Reshaping an antibody against a bacterial nucleotidyltransferase

The target, a nucleotidyltransferase from Gammaproteobacteria: MDAKYYFETIKNDLAIGKDRYDIARKIFTSFPDYTAIKYDQHSVEFEIKNEVSNHFHIPFHSIQLCGSAKTGKSLYKHHDFDKTKSDFDLAIISPELYTKYFEVAFKQTQAFKDATTFPRKKKWNKELQRHINVNVKDEFLSYLNIGYFRPDLMPKSKDRTEWFSFFNHLSEKYIQYFSNINAGIYLSQTFFENKQFAALDKSLEFNFED

The starting antibody Fv: VH: EVKLLESGPGLVQPSQTLSLTCTVSGFSLTDYLDSWVRQPPGKGLEWIAAIDYKDNKAYNSALKSRLSINRDTSKSQVFLKMNSLQTEDTAIYFCTREDMDNNRDYWGPGTMVTVSS VL: DIQMTQSPPSLSASLGDKVTITCQASQDVYDDFAWYQQKPGKAPRQLIRYADILDLGTPSRFSGSGSGRDFSFSISNVASEDIASYYCLQDYDLPTFGAGTKLEIK

In silico complex, binder last:
């Protein structure tokens, strides 16, 4: 199964009016992982997912693969999977884990009233005529509103430190297969599937050469 | 992996204009900020100027009147121009690229510029 | 502009020691603050960002702390590969570096 097959499946299903929730489910939770087939890595990908499952005490089936590792070419950005550059992007579909980390963020920020512990992104400030660091609270909350917890945007906490310590260790262990292993947390399968809609639509903008 | 490489004239005379080029290769960042930082021999680091992916520019206050930073996206290059060179402008000049989303940066190896008559 | 007062300017340690370097900002920079390592003949490398967040690939024996105006950097269990100059940086305003600290192993 090559990247073209994923893209053509999406194109054909959208053209005949199939439900985008069903399309996302087919591509991300039913179709096999591109990298597992292309590189005969089924056991490696099992071990990675099994370590995540055991570490967080979540069901194995709650762990899905996204990005170019799943589809061979990223649906949104159209970048090809490359063993030396590409990530192993996991989606954890777990109400329990989502709630746990949401509560951590809630407590750390005094019900999101104290934004000082959020990570910051550098942005141009037109009035000051310089780059400033701006906290990501509004961006973080906008993803929470759609059932997606982004660990890279969560405020400082012991739980944040442990999250990245685990995924950094996992990334080092499997460096010969992927440049980095990371994950996001979804409240439910419905929220995960909805999150993929923009990528499904963007995949139509790419055409494979005949 | 992002890689940066500086190039420049090496030896220049006082009062001349310095022109430096930084060539960036490797994976592409979407929101990036490129900077020049210099280090006189045996001394510390001094930030000089920056330009981001939208052509917003910032300059070191003390040097601003002599500096111009520009870029050419089609060639993945960043340029620094410094007028009215003096001997105290002798330094290694580094270019950097910062990921604006997480503040991780990448540095070139630097290029030595000697200003002497 | 914001001045960074870094101390000490130089430091000599034995293998296995713990060393501490400090920086003081002339005004509040919150945690818009980083630590850099520069090995002899090499470009600087960011070790710590946001005052206490280790960059990917930074050994756990390195640590940072502080906020506002007073910042500390520590190396526990100093190793021979830690021979370098260390610089603090604020980027709350236009970026400014500390004067640096040269670490030598005796």
């Amino acid at each position: 199964m090559d990247a073209k097959y994923y893209f053509e499946t999406i194109k054909n299903d959208l053209a005949i009016g199939k439900d985008r929730y069903d399309i996302a489910r087919k591509i991300f939770t039913s179709f096999p992982d591109y990298t597992a087939i292309k590189y005969d890595q089924h056991s490696v990908e099992f071990e990675i997912k099994n370590e995540v499952s055991n570490h967080f005490h979540i069901p194995f089936h709650s762990i899905q693969l996204c990005g170019s590792a799943k589809t061979g070419k990223s649906l949104y950005k159209h970048h090809d999977f490359d063993k030396t550059k590409s990530d192993f992007d996991l989606a954890i579909i777990s109400p329990e884990l989502y709630t746990k980390y949401f509560e951590v963020a809630f407590k750390q920020t005094q019900a999101f009233k104290d934004a000082t512990t959020f990570p910051r992104k550098k942005k141009w400030n037109k009035e000051l005529q310089r780059h400033i660091n701006v906290n990501v609270k509004d961006e973080f909350l906008s993803y929470l509103n759609i059932g997606y917890f982004r660990p890279d945007l969560m405020p400082k906490s012991k739980d944040r430190t442990e999250w990245f310590s685990f995924f950094n260790h996992l990334s080092e262990k499997y460096i010969q297969y992927f440049s980095n292993i990371n994950a996001g947390i979804y409240l439910s399968q419905t929220f995960f599937e909805n999150k993929q809609f923009a990528a499904l639509d963007k995949s139509l903008e790419f055409n494979f050469e005949d | 992996e992002v890689k940066l490489l500086e190039s420049g004239p090496g030896l220049v005379q006082p009062s001349q204009t310095l022109s430096l080029t930084c060539t960036v290769s490797g994976f592409s960042l979407t929101d990036y900020l490129d900077s020049w930082v210099r280090q006189p021999p045996g001394k510390g680091l001094e930030w000089i100027a920056a330009i981001d992916y939208k052509d917003n520019k910032a300059y070191n206050s003390a040097l601003k009147s002599r500096l111009s930073i520009n870029r050419d996206t089609s060639k993945s290059q960043v340029f620094l121009k410094m007028n009215s060179l003096q001997t105290e402008d002798t330094a290694i000049y580094f270019c950097t690229r910062e990921d604006m989303d997480n503040n991780r940066d990448y540095w070139g190896p630097g290029t030595m510029v000697t200003v002497s008559s | 502009d914001i001045q960074m007062t870094q101390s000490p300017p130089s430091l000599s340690a034995s293998l296995g020691d713990k060393v501490t370097i400090t920086c003081q900002a002339s005004q509040d920079v919150y945690d818009d603050f980083a630590w850099y390592q520069q090995k002899p003949g090499k470009a600087p490398r960011q070790l710590i960002r946001y005052a206490d967040i280790l960059d990917l690939g930074t050994p756990s024996r390195f640590s940072g702390s502080g906020s506002g105006r007073d910042f500390s950097f520590s190396i526990s269990n100093v190793a021979s590969e830690d021979i370098a100059s260390y610089y603090c940086l604020q980027d709350y305003d236009l970026p400014t570096f500390g004067a640096g600290t040269k670490l030598e192993i005796k």

The site centres on the target's strand residues R120, K121, K122, W124, R130, H131 and N133, with loop residue K156 nearby. It is rich in positive charge, and the antibody starts with many acidic side chains facing it. Antibody residues are marked heavy or light and numbered sequentially along each chain; unmarked residues are the target's. Every structure and binding change here is a computational prediction, not an observation. Each mutant is made from, and compared with, the incumbent, the best design so far.

1. Heavy D52, in CDR-H2, hydrogen-bonds to H131 and rests against it. Which way does predicted affinity move with heavy D52->N? Sharply downward. No reliable pose emerges, so the cause cannot be traced, though H131 may need a charged partner that an amide cannot mimic.

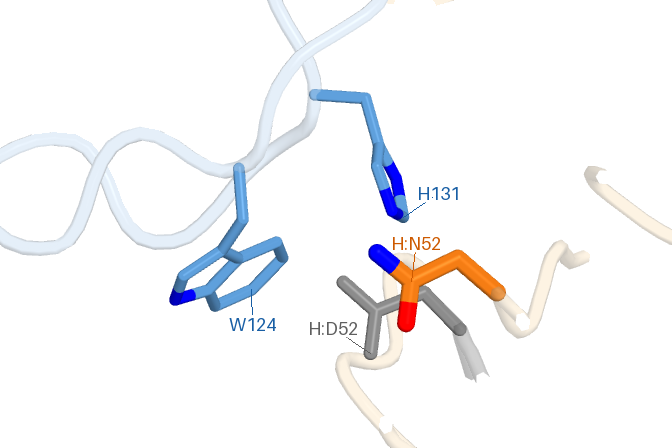
Heavy D52->N beside W124 and H131, with the old side chain gray, the new one orange and target residues blue. Only one of the repeated predictions is pictured each time, with dashes for its possible hydrogen bonds; the text follows the consensus of the predictions, so the two can differ.

2. Light Y92, in CDR-L3, only grazes R130. Up, down or flat: predicted binding after light Y92->F? Down. Without its hydroxyl, the ring brushes R120, I132 and N133 but grips nothing. These faint contacts do not explain the loss.

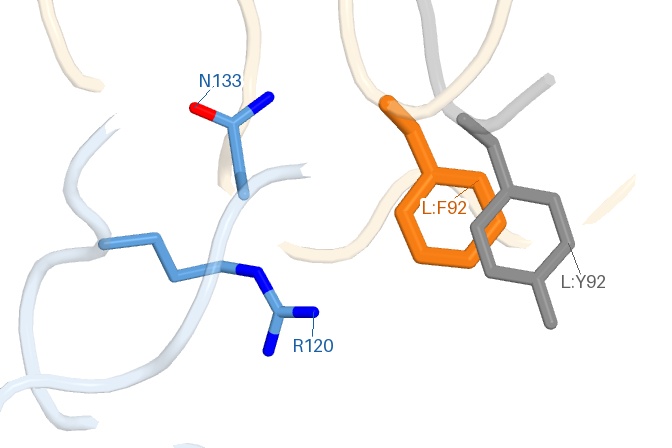
Light Y92->F with R120 and N133.

3. Heavy D31, in CDR-H1, has no lasting contact with the target. If we swap in heavy D31->N, does the modelled hold change? Not really. The asparagine finds no partner either, and although light D31 loses its salt bridge to R120, the starting design remains the incumbent.

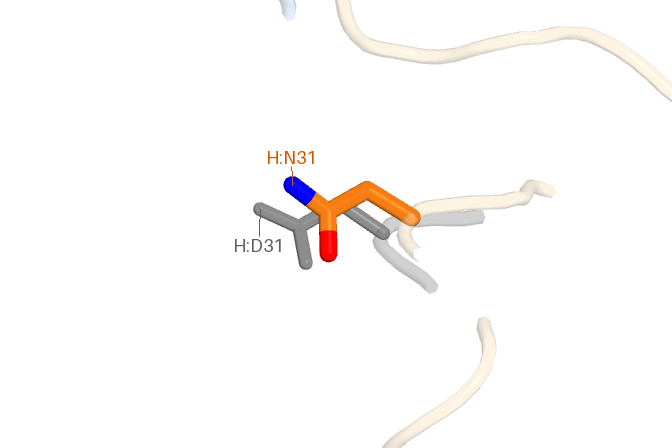
Heavy D31->N, with no target residue near enough to draw.

4. Heavy L33 lies against H131, heavy E98 forms a salt bridge with K122, and light D52 forms one with K156. Where does predicted affinity go with heavy L33->E/heavy E98->D/light D52->N? Far downward, and the mutant is discarded. The model cannot place it with confidence, and no single replacement can be blamed.

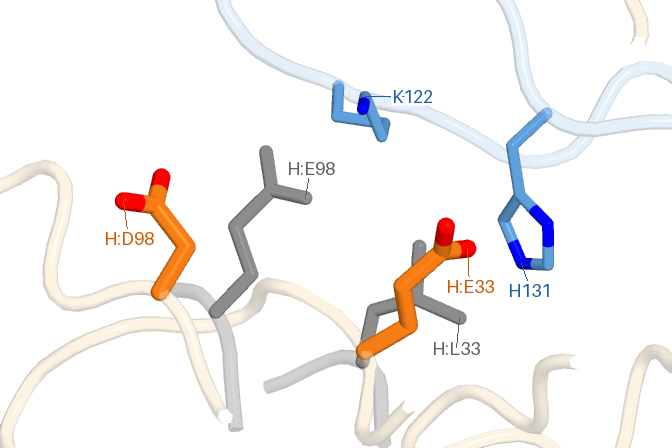
Heavy L33->E/heavy E98->D near K122 and H131, with the mutant laid onto the incumbent's pose.

5. Heavy E98, in CDR-H3, both presses on K122 and pairs with its charge. Is computed binding up, down or flat after heavy E98->W? Up, and this mutant becomes the incumbent. The tryptophan makes no steady contact, but the pose shifts. Heavy L33 moves from H131 to K122, light Y50 meets P119 and light D52 gains a salt bridge to R160, while heavy M100 loses its backbone bond to K122 and heavy D101 stops packing against K121. The benefit probably comes from this reseating.

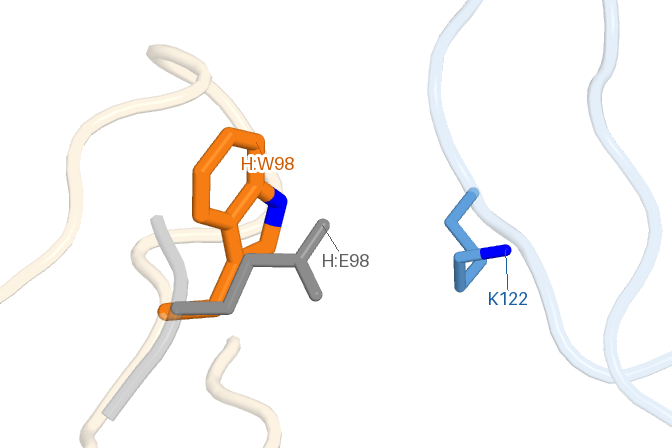
Heavy E98->W with K122.

6. Heavy N56 hydrogen-bonds to W124 and lies against it, and heavy N103 has no steady partner. Light D91 bonds through its backbone to K122 and N133 and forms a salt bridge with K122. Does heavy N56->H/heavy N103->Y/light D91->E alter the predicted grip? It stays about the same, so the incumbent stands. Histidine preserves the W124 contacts, tyrosine reaches K121 and L153, and heavy D101 pairs with K121. The glutamate keeps the backbone bonds but not the salt bridge, so gains and losses may cancel.

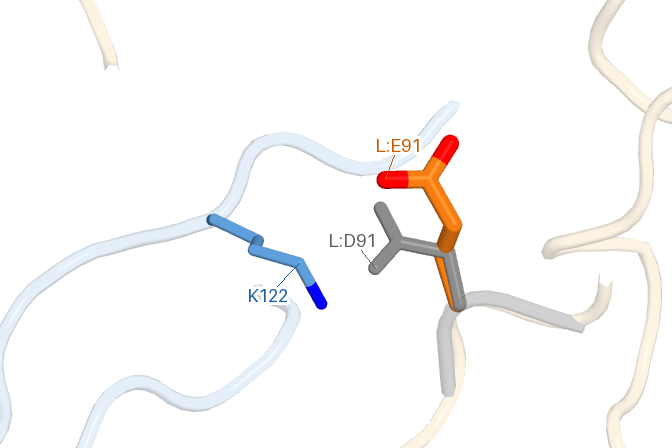
Light D91->E with K122.

7. Heavy W98 has no stable contact, light D52 pairs with K156 and R160, and light Y92 skims R120 and N133. In which direction does heavy W98->L/light D52->E/light Y92->L move predicted affinity? Upward, and all three are kept. Heavy L98 still holds nothing, and light E52 merely brushes K156 and T161. However, the backbone of light L92 bonds to N133, light I53 meets T161, heavy D101 returns to K121, and the backbone of framework residue light G57 bonds to E172. The wider footprint may outweigh the lost salt bridges, but the credit cannot be divided.

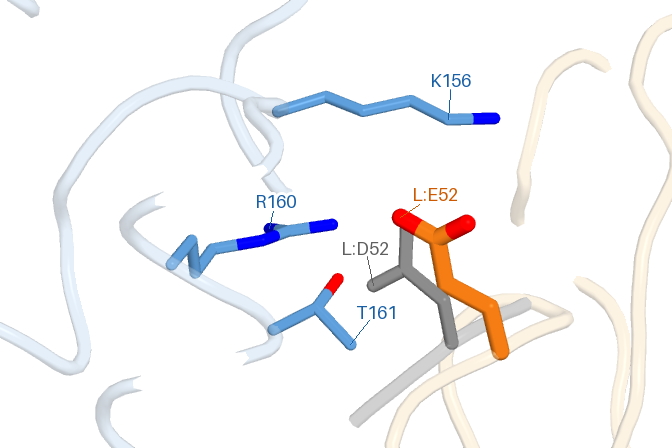
Light D52->E with K156, R160 and T161.

8. Heavy A58, in CDR-H2, makes only glancing contact with H131. Does modelled binding rise, fall or stay flat after heavy A58->S? It rises, giving a new incumbent. Serine hydrogen-bonds to both the side chain and backbone of H131 and nestles against R130. Light Y30 also reaches T116 and the backbone of light D93 bonds to K122, though heavy N56 loses its hydrogen bond to W124 and light D32 its salt bridge to R120. A small hydroxyl seems to satisfy polar groups that alanine could not.

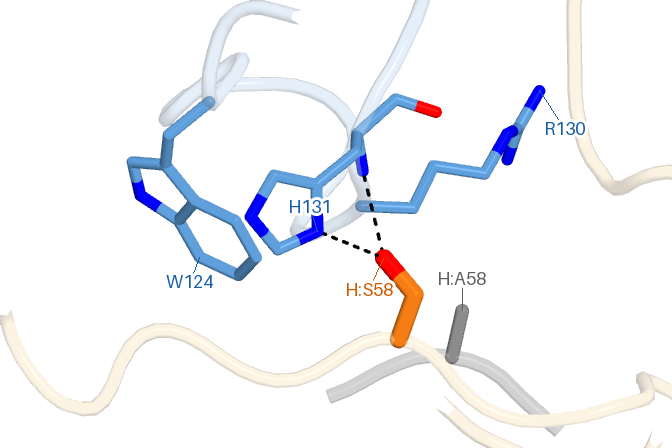
Heavy A58->S with W124, R130 and H131.

9. Heavy D101, in CDR-H3, rests on K121, while light D55 hardly reaches N168. With heavy D101->Y/light D55->T, is the antibody predicted to hold on differently? Yes, it holds better, and both replacements carry forward. Tyrosine lies against K121, D152 and L153 and hydrogen-bonds to R150 and D152, whereas threonine remains marginal. Light E52 gains a salt bridge to R160, and heavy N103 loses a bond to N180. The hydroxyl-tipped ring suits this mixed polar and greasy patch and is the likelier contributor, though it is not tested alone.

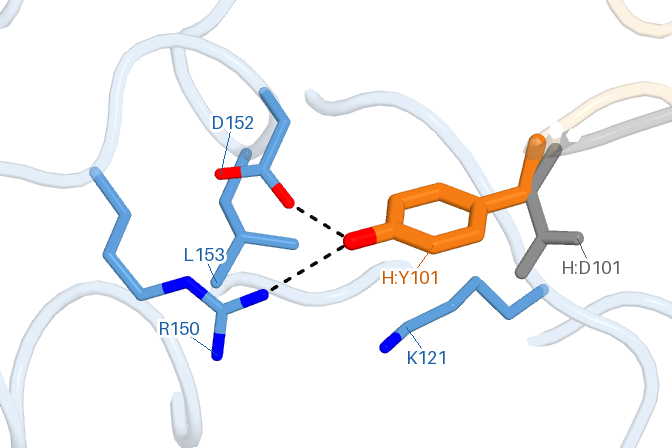
Heavy D101->Y with K121, R150, D152 and L153.

10. In the incumbent, light D32 of CDR-L1 sits against R120 and N133 and again forms a salt bridge with R120. Which way does light D32->V send predicted affinity? Nowhere much, and it is not adopted. Valine retains the packing without the charge, light L92 leans onto R120, and light D31 switches from K156 to R160. A compact fit may matter more here than the salt bridge.

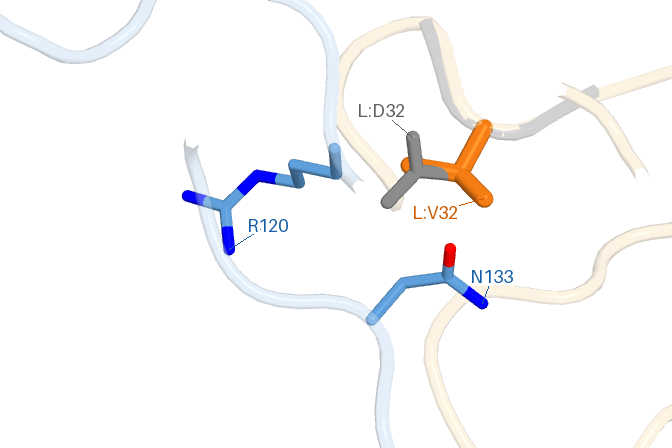
Light D32->V with R120 and N133.

11. Heavy F27 just grazes K85, and light D32 sits against R120 and N133. Up, down or flat: computed binding after heavy F27->E/light D32->Y? Steeply down. The antibody takes a different pose, with the tyrosine against I132 and N133, bonded to the latter's backbone, and the glutamate without a partner. The ring may be too bulky, or losing the phenylalanine may unsettle CDR-H1; this mutant cannot separate the two.

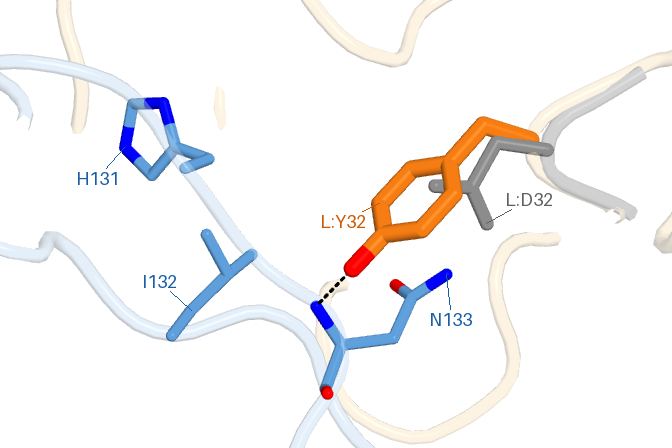
Light D32->Y with H131, I132 and N133, the incumbent laid onto the mutant's pose.

12. Heavy N56, in CDR-H2, now simply leans on W124. If we swap in heavy N56->V, does the modelled grip differ? Yes, it weakens greatly. Valine touches both W124 and H131, but heavy S58 loses R130 and its bond to the H131 backbone, and heavy L33 slips off H131. New light-chain contacts do not compensate. Since histidine appeared tolerable earlier, the position may need a flat, polar side chain, with branched valine disturbing its neighbours.

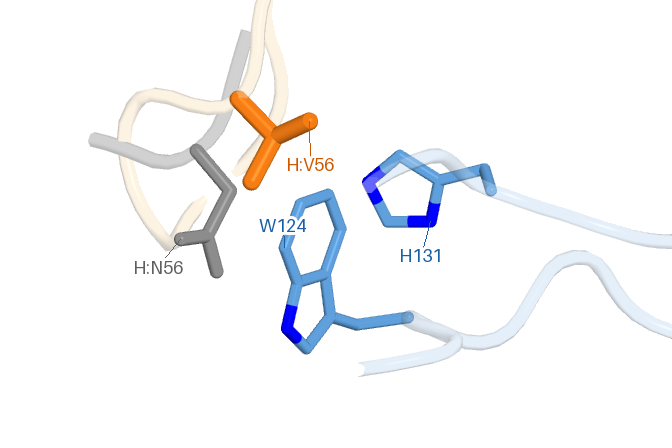
Heavy N56->V with W124 and H131.

13. Light D31, in CDR-L1, lies against K156 in a salt bridge. Where does predicted affinity head with light D31->E? It stays put, as does the incumbent. The longer acid pairs with both K156 and R160, but an added bridge between flexible, probably exposed side chains may be worth little.

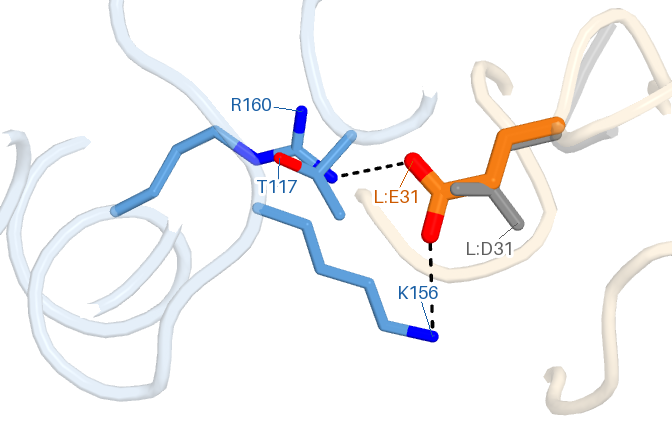
Light D31->E with T117, K156 and R160.

14. Heavy M100 has no steady contact, light Y30 covers T116 and R120, and light D32 holds R120 and N133. Is computed binding up, down or flat after heavy M100->E/light Y30->K/light D32->N? Down, by a wide margin. Glutamate pairs with K121 and asparagine bonds to N133, but lysine scarcely touches R120. Heavy Y101 also leaves R150 and D152 for V136 and E139. Uncovering R120, putting a like charge beside it and displacing the heavy-chain tyrosine could all contribute.

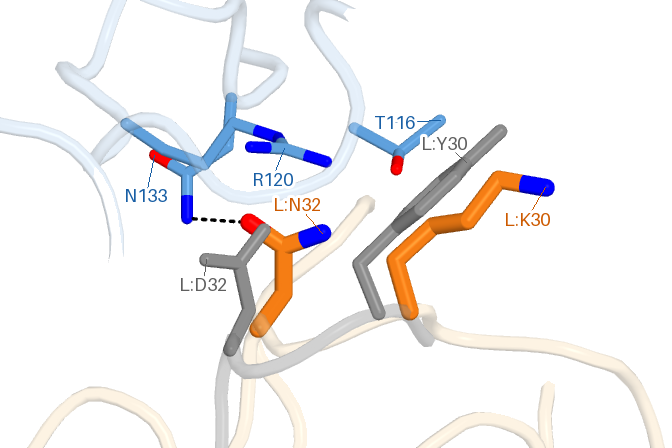
Light Y30->K/light D32->N with T116, R120 and N133.

15. Heavy D31 still has no steady partner. Does heavy D31->N change the predicted hold on this incumbent? Not appreciably, and it is set aside. Asparagine adds no contact, and light E52 loses its bridge to R160 at no clear cost. The position seems peripheral.

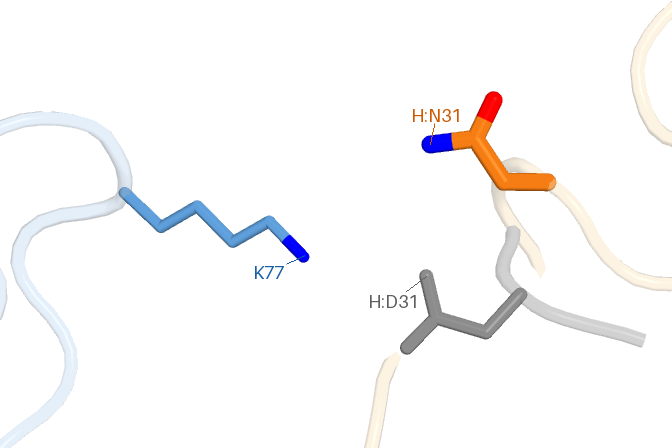
Heavy D31->N with K77.

The best design is mutant 9, predicted to bind far better than the start, with a confidently modelled interface. It carries heavy A58->S/heavy E98->L/heavy D101->Y/light D52->E/light D55->T/light Y92->L.

Its sequence: VH: EVKLLESGPGLVQPSQTLSLTCTVSGFSLTDYLDSWVRQPPGKGLEWIAAIDYKDNKSYNSALKSRLSINRDTSKSQVFLKMNSLQTEDTAIYFCTRLDMYNNRDYWGPGTMVTVSS VL: DIQMTQSPPSLSASLGDKVTITCQASQDVYDDFAWYQQKPGKAPRQLIRYAEILTLGTPSRFSGSGSGRDFSFSISNVASEDIASYYCLQDLDLPTFGAGTKLEIK

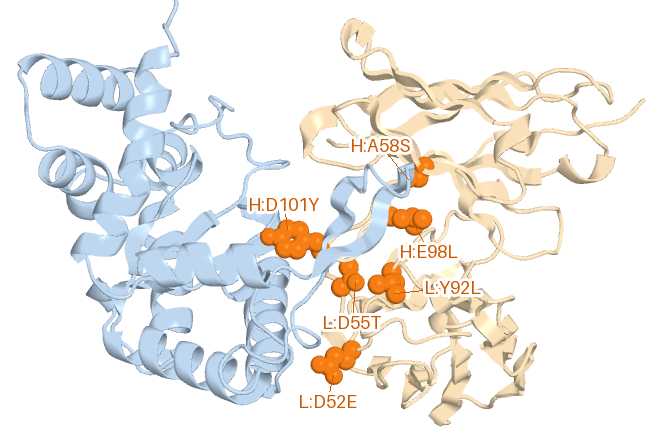
The final complex, with the target pale blue, the antibody pale orange and side chains that differ from the start as orange spheres.

The predictions favor a polar CDR-H2 around H131 and W124: aspartate at heavy 52, serine at heavy 58, and asparagine or perhaps histidine at heavy 56. In CDR-H3 they favor an uncharged, hydrophobic residue at heavy 98 and, probably, tyrosine at heavy 101 to span K121, R150, D152 and L153.

On the light chain, the best model covers R120 with tyrosine at light 30 and a compact residue at light 32, where aspartate or valine serves. Light D91, L92 and D93 bond through their backbones to K122 and N133, while light 52 to 57 extend the interface over R160, T161, F164, N168 and E172. Either acid suits light 31.

The predictions argue against asparagine at heavy 52, valine at heavy 56 and phenylalanine at light 92. Tyrosine at light 32 and lysine at light 30 are suspect, though tested only in combinations. Despite the site's positive charge, extra salt bridges alone bring little predicted gain; close packing and well-placed hydrogen bonds appear to count for more.